Interviewer: The target is a macro domain-containing protein from Mycobacteriaceae: MSFTIETGDLFAHPSEALAHGVNCIGVAGAGVAAIMKQRHPNAIHQYEVLARRGDLPVGGAMICPQGPGDMTIIHCASQYEPGPDARPEWLRSSLTVGLELAVAHGIASVALPLIGGGIGGLDPKEAEQIIREVAESSSVAVTLVLLG

The starting minibinder is: MSEEAKKILKEFKEYLEKHGLSKYATYPFPMILQALDEDDLEEAERLIKEEIKILEKAKEKSR

Modelled complex:
């Protein structure tokens, strides 16, 4: 539907949900994932339970509603291992699944960082292009929030 | 986790794969794992039905 790029604070963005990239091992120790754990510990705990049991496959996604008035978090498995393990096809698949889950949960807007383009090691322009393509194919309004 | 709980978990995961749902997860899934670890099989089966219903609806809406 719509895709917008902004500079600002991802965690202060007024979208209904936040999405971010995760590994399949269940480690949220660096980058956006570490901040997500600090800000939204229950959603990260839910991801950790699933991933540490081997139940979040790469290219998949998990949506974590947190209750009325709380931020919904979408975990996109864009890489298998921690570190620079993101792949274009895993980013595309995981965000596609994540936005499908958002639609099913009545979520109209999602904010996200440049998934795969930081610690994950993808070329930032390639990661942005994949995110744009997936977002433009979705009915969800997607905002890519970059650091200034 | 008991042998009965392990069988229930295996059947649930096989269902997800057979129906193209293995890449989707939502909030009941970690609760399913907790219930199975506690050998609360009735609660696990209730949560499995809920998870499948949510995921099938999500995939249906995305078509």
């Amino acid at each position: 539907m719509s895709f917008t790029i902004e500079t600002g604070d991802l965690f202060a963005h007024p979208s209904e949900a936040l999405a971010h990239g995760v590994n399949c091992i269940g480690v949220a120790g660096a980058g956006v994932a570490a901040i997500m754990k600090q800000r939204h510990p229950n959603a990260i705990h839910q991801y950790e339970v699933l991933a540490r049991r081997g139940d979040l496959p790469v290219g998949g996604a998990m949506i974590c509603p947190q209750g009325p008035g709380d931020m919904t978090i979408i975990h996109c498995a864009s890489q298998y291992e921690p570190g620079p393990d993101a792949r274009p096809e895993w980013l595309r698949s995981s965000l596609t699944v994540g936005l499908e889950l958002a639609v099913a949960h009545g979520i109209a807007s999602v904010a996200l960082p440049l998934i795969g383009g930081g610690i994950g090691g993808l070329d930032p322009k390639e990661a942005e292009q994949i995110i744009r393509e997936v977002a433009e194919s979705s009915s969800v309004a997607v905002t890519l929030v970059l650091l200034g | 986790m008991s042998e009965e709980a392990k069988k229930i978990l295996k059947e649930f995961k096989e269902y997800l794969e057979k129906h193209g749902l293995s890449k989707y997860a939502t909030y009941p899934f970690p609760m399913i794992l907790q219930a199975l670890d506690e050998d609360d099989l009735e609660e696990a089966e209730r949560l499995i039905k809920e998870e499948i219903k949510i995921l099938e609806k999500a995939k249906e809406k995305s078509r």

Designer: All structures and binding changes here are computed predictions, unconfirmed by measurement.

Interviewer: The first step edits the binder with A25V and F29Y. A25, in a loop, forms backbone hydrogen bonds with target A61 and I63 and touches M62. F29, in helix 2, rests on target L50 and D55. Are these edits expected to increase affinity?

Designer: No, a decrease is expected. Both positions keep their contacts and V25 also reaches target L50, but binder K23 loses its hydrogen bond to target S93. The added bulk may shift the loop, though neither edit can be blamed alone.

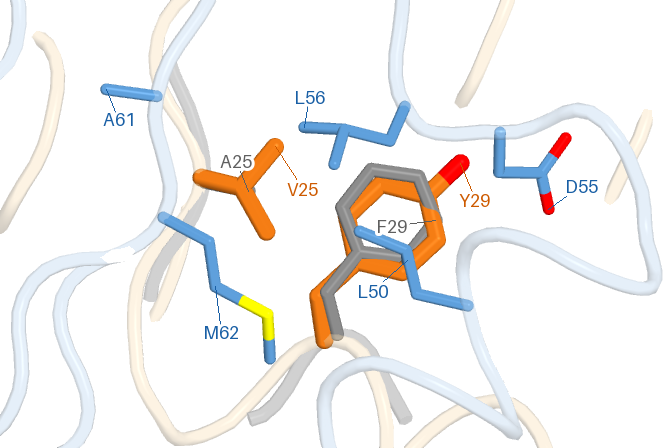
A25V and F29Y near target L50, D55 and M62, with old side chains gray, new ones orange and target residues blue. Each close-up shows one of several predicted models, with close polar atoms joined by dashes; only those that persist from model to model count as bonds in the text.

Interviewer: D37, in helix 2, forms a salt bridge with target R53, and I54, in helix 3, grazes target H105. With D37A and I54V, should we expect improvement?

Designer: No, expect a decline. V54 still grazes the histidine, but A37 has no lasting contact. Losing the charge pair is a plausible cause.

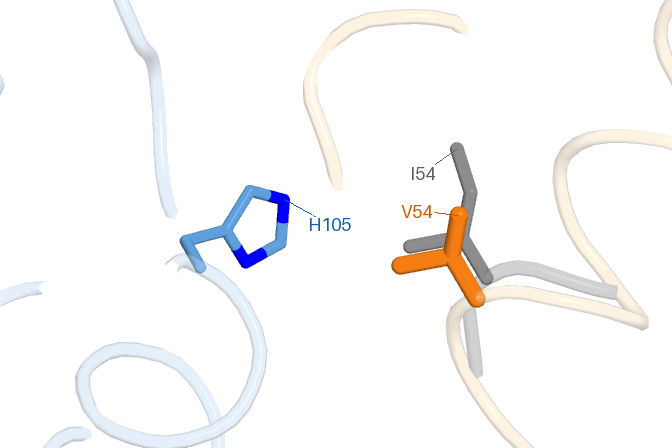
I54V beside target H105.

Interviewer: In the loop, S22 brushes target P57, while K23 lies against target G60 and hydrogen-bonds to S93 and the A61 backbone. Will S22F with K23Q engage the target more strongly?

Designer: No, far less strongly, by prediction. F22 settles on target P57, but Q23 keeps only the backbone bond. Lysine's reach may matter, or the new ring may fit poorly.

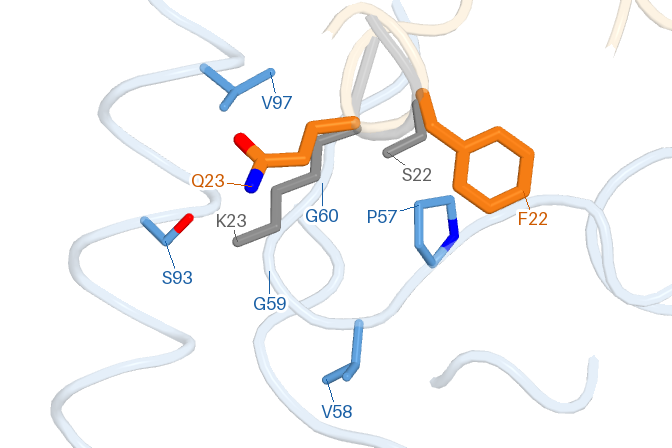
S22F and K23Q near target P57, G60 and S93.

Interviewer: E4, in helix 1, has no stable contact with the target. Would E4K tighten or loosen the grip?

Designer: Neither, the prediction suggests. Lysine finds no partner either, so the charge reversal is probably too remote to matter. The starting design remains the incumbent.

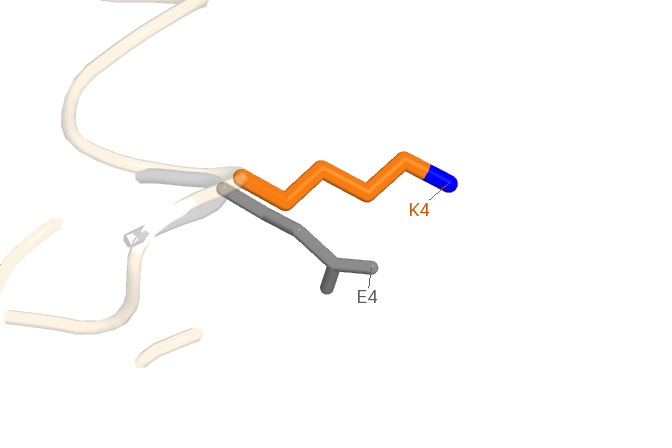
E4K, with no target residue close enough to draw.

Interviewer: P30, in helix 2, nestles against target Q46, V49 and M62. Is P30Y bad news for binding?

Designer: Yes, very bad news in the prediction. Y30 hydrogen-bonds to target H45 and still touches Q46 and V49, but leaves M62. Binder T26 also loses its bond to the target I63 backbone. I infer that compact proline fits a space where tyrosine displaces the neighboring loop.

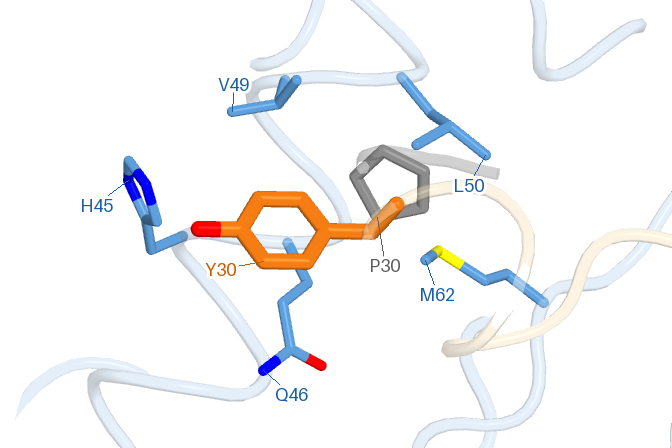
P30Y among target H45, Q46, V49 and M62.

Interviewer: Take F29L with D37N, changing the ring on target L50 and D55 and the salt bridge to target R53. Does that variant outperform the incumbent?

Designer: No, it is predicted to underperform badly. It has no reliable placement on the target, so its contacts cannot be read. Removing an aromatic surface and a charge together may leave helix 2 poorly anchored.

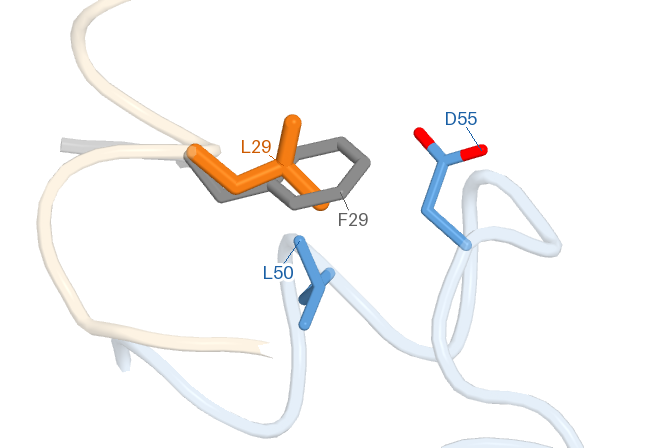
F29L beside target L50 and D55.

Interviewer: Loop residue Y24 lies on target V97, E100 and L101 and hydrogen-bonds to E100. K61, in helix 3, skims target A104. Are Y24F and K61E expected to increase affinity?

Designer: No, a decrease is expected. F24 keeps the packing but lacks the hydroxyl for the hydrogen bond, and E61 only skims target V103 and A104. The missing bond may be responsible, though the charge reversal could contribute.

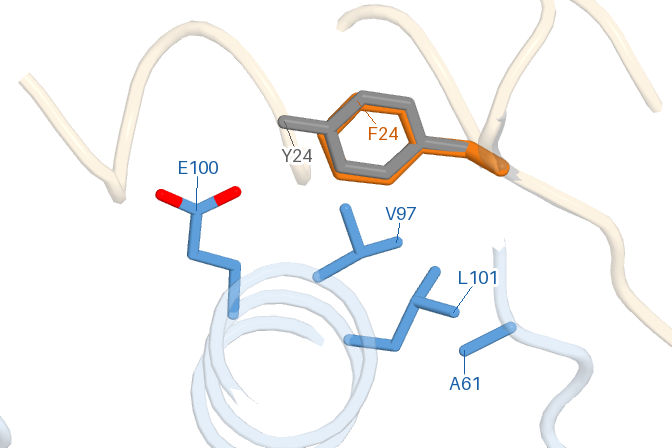
Y24F against target V97, E100 and L101.

Interviewer: L33, in helix 2, leans on target L50 and R53. A58, in helix 3, just reaches target E100, L101 and A104. Should we expect improvement from L33F with A58L?

Designer: No, expect a steep decline. F33 adds target D55, and L58 presses against all three of its neighbors. However, binder T26 loses its hydrogen bond, binder F29 leaves target D55, and binder S62 leaves target E100. The larger side chains may be wedging other contacts apart.

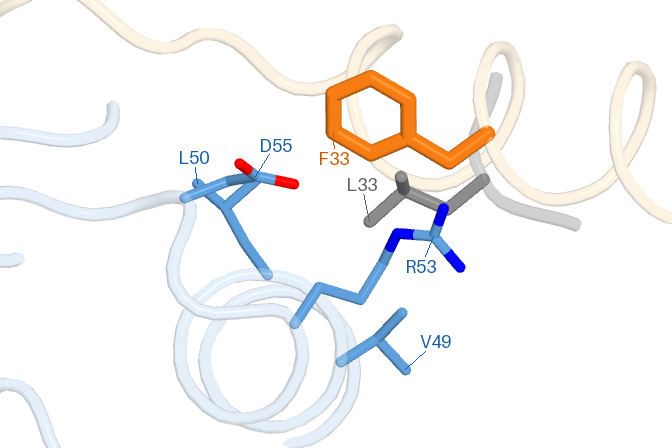
L33F near target L50, R53 and D55.

Interviewer: Back in the loop, S22 lightly touches target P57, and T26 hydrogen-bonds to the target I63 backbone. Will S22Y with T26L engage the target more strongly?

Designer: No, much less strongly, according to the prediction, and no dependable bound arrangement emerges. Leucine cannot make threonine's side-chain hydrogen bond, and either larger residue might crowd the loop, but there are no contacts to check that against.

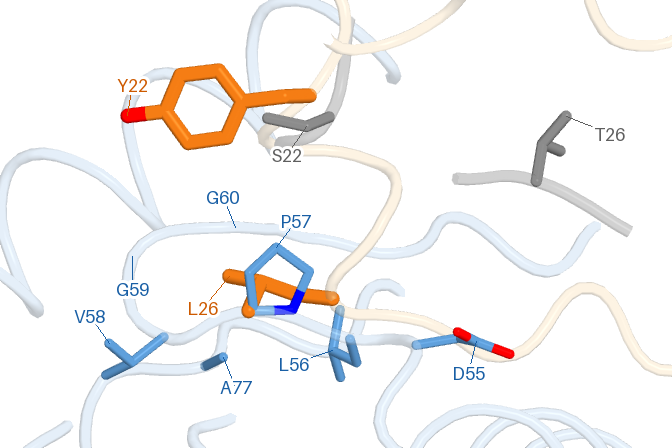
S22Y and T26L laid onto the incumbent's pose, near target P57, V58 and G59.

Interviewer: Would T26S with L33Y tighten or loosen the grip? T26 has that bond to target I63, and L33 sits on target L50 and R53.

Designer: Tighten it, the prediction says, and both edits enter the incumbent. Y33 lies against target R53 and D55 and hydrogen-bonds to D55. S26 only brushes target M62, I63 and H105, while binder K57 now touches target A104 and bonds to its backbone. Tyrosine offers the aspartate a hydroxyl that leucine and phenylalanine lack, and serine may ease the loop's fit. Their contributions cannot be separated.

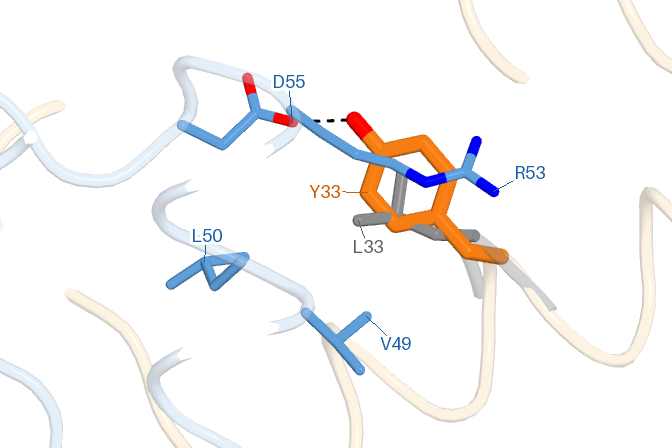
L33Y near target L50, R53 and D55.

Interviewer: Y24 hydrogen-bonds to target E100, and A25 pairs with the target backbone at A61 and I63. Is Y24F with A25Y bad news for binding?

Designer: Yes, the predicted loss is large, and the binder's position becomes uncertain. Y24F featured in a milder decline earlier, so I suspect tyrosine at 25 obstructs the backbone pairing, although this step does not isolate it.

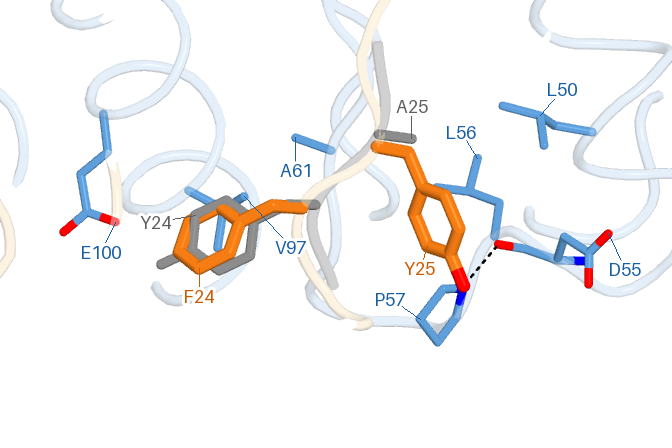
Y24F and A25Y near target L50, A61, V97 and E100.

Interviewer: Consider A25V with S26A. Besides its backbone pairing, A25 touches target M62, and S26 brushes target M62, I63 and H105. Does this variant outperform the incumbent?

Designer: No, it is predicted to underperform. V25 keeps the pairing and adds target L50, while A26 faintly touches target M62 and I63. The contacts offer no clear explanation. Still, every variant enlarging A25 has fared worse, hinting at limited room, though each carries a second edit.

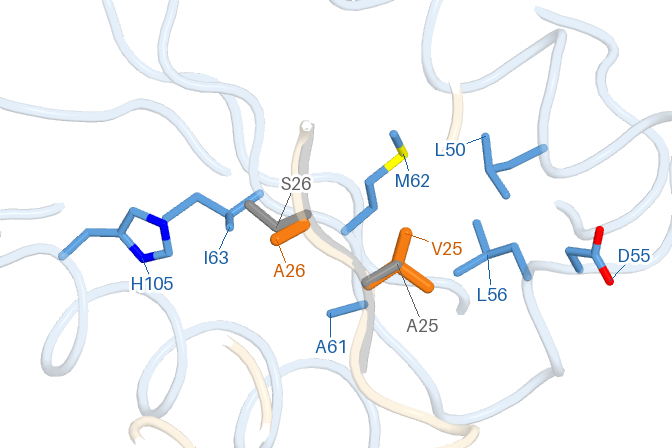
A25V and S26A near target L50, A61, M62 and I63.

Interviewer: L55, in helix 3, makes only glancing contact with target L101. Is L55V expected to increase affinity?

Designer: Yes, an increase is expected, and the edit is carried forward. V55 has no persistent target contact, so the gain has no direct explanation. In this new incumbent, binder S26 and Y27 hydrogen-bond to the target I63 backbone, and binder A58 rests on target L101. Perhaps the shorter side chain lets its surroundings settle closer.

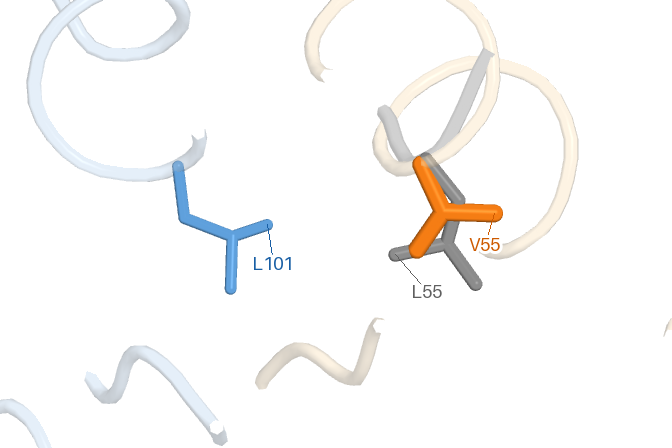
L55V near target L101.

Interviewer: With S26 now bonded to the target I63 backbone, should we expect S26W to improve the binder?

Designer: No, expect a sharp decline. W26 spreads over target I63, P65 and H105, and binder Y27 gains target C64, but the serine's hydrogen bond is gone. A small hydroxyl-bearing residue seems to suit this exposed stretch of backbone better than a large ring does.

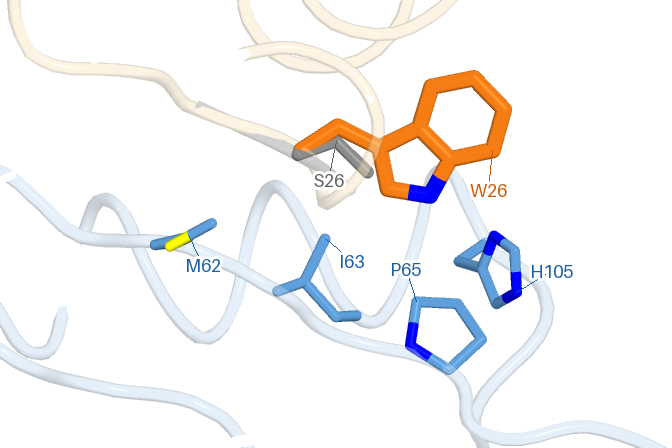
S26W beside target I63, P65 and H105.

Interviewer: Loop residue Y27 pairs its backbone with target I63 and rests on target P65. Will Y27I engage the target more strongly?

Designer: No, about as strongly, by prediction. I27 touches target Q46, C64 and P65 without the backbone bond. New packing may offset that loss. The incumbent keeps tyrosine.

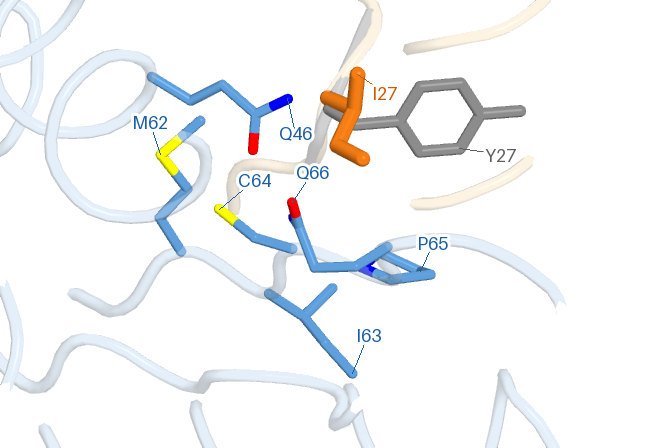
Y27I near target Q46, I63, C64 and P65.

Interviewer: R63, at the binder's C-terminus, has no regular partner on the target. Would R63Q tighten or loosen the grip?

Designer: Likely neither, as modelled. Q63 is equally unengaged, so this charge seems dispensable. The edit is not kept.

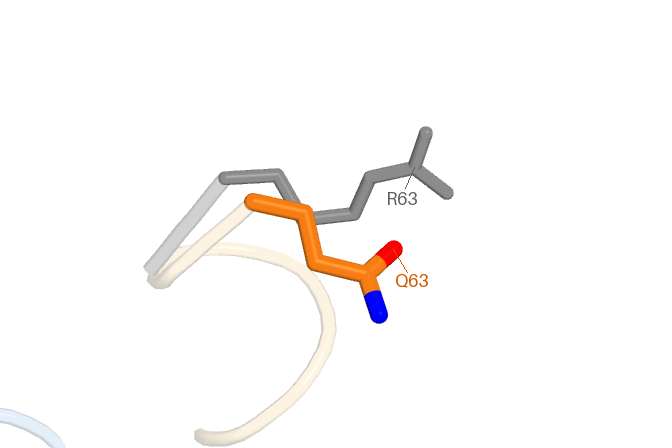
R63Q, with no target residue within drawing range.

Interviewer: E17, in helix 1, also lacks a lasting target contact. Is E17K bad news for binding?

Designer: No, the prediction is neither good nor bad. K17 forms no lasting contact either, which probably explains the indifference. The incumbent stands.

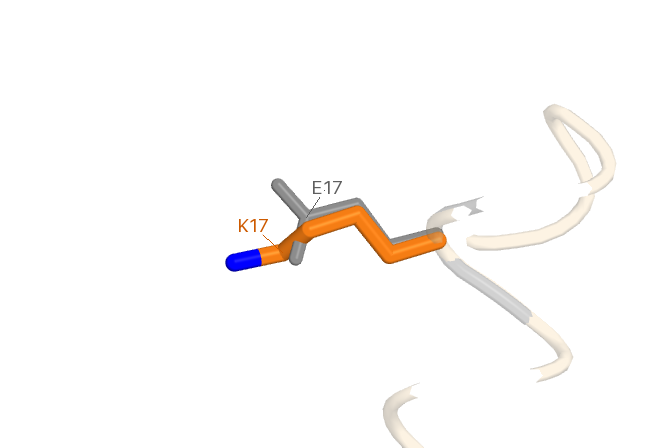
E17K, with no target residue near enough to show.

Interviewer: Which design comes out best overall?

Designer: The one carrying T26S, L33Y and L55V. It is predicted to bind far better than the start, with a confidently modelled interface: MSEEAKKILKEFKEYLEKHGLSKYASYPFPMIYQALDEDDLEEAERLIKEEIKIVEKAKEKSR

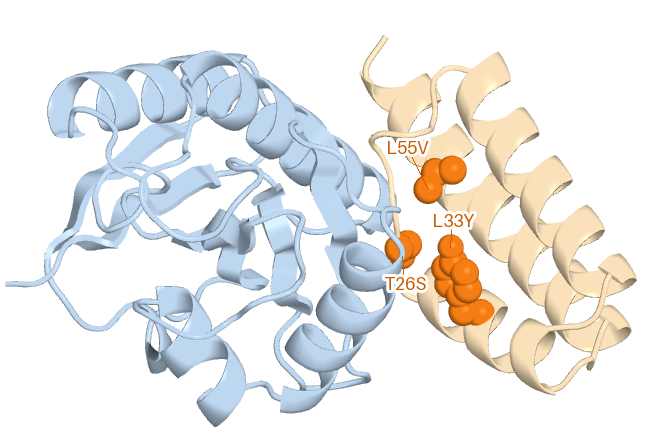
The final complex, with the target pale blue, the binder pale orange and the side chains that differ from the start as orange spheres.

Interviewer: What does this target want from a binder?

Designer: The predictions favor a loop, binder residues 23 to 27, that pairs its backbone with the target strand at A61 and I63. Within it they favor lysine at 23 reaching target S93, tyrosine at 24 covering target V97 and L101 while bonding to E100, alanine at 25, and a small hydroxyl-bearing residue at 26. Position 27 accepts tyrosine or isoleucine.

In helix 2, they favor phenylalanine at 29 against target L50, compact proline at 30 against target V49 and M62, tyrosine at 33 bonding to target D55, and aspartate at 37 opposite target R53. Binder K13 adds a salt bridge to target D55, though no edit tests it. Helix 3 meets target E100, L101 and A104 through binder S62, A58 and K57, with valine preferred to leucine at binder position 55.

Many of these preferences rest on paired edits and are tentative. The predictions argue most clearly against large rings at binder positions 26 and 30, and more cautiously against bulk at 22, 25 and 58 or removing the polar partners of target R53, S93 and E100. Charge changes away from the interface bring no predicted benefit, and extra packing tends not to pay when it displaces the loop's hydrogen bonds.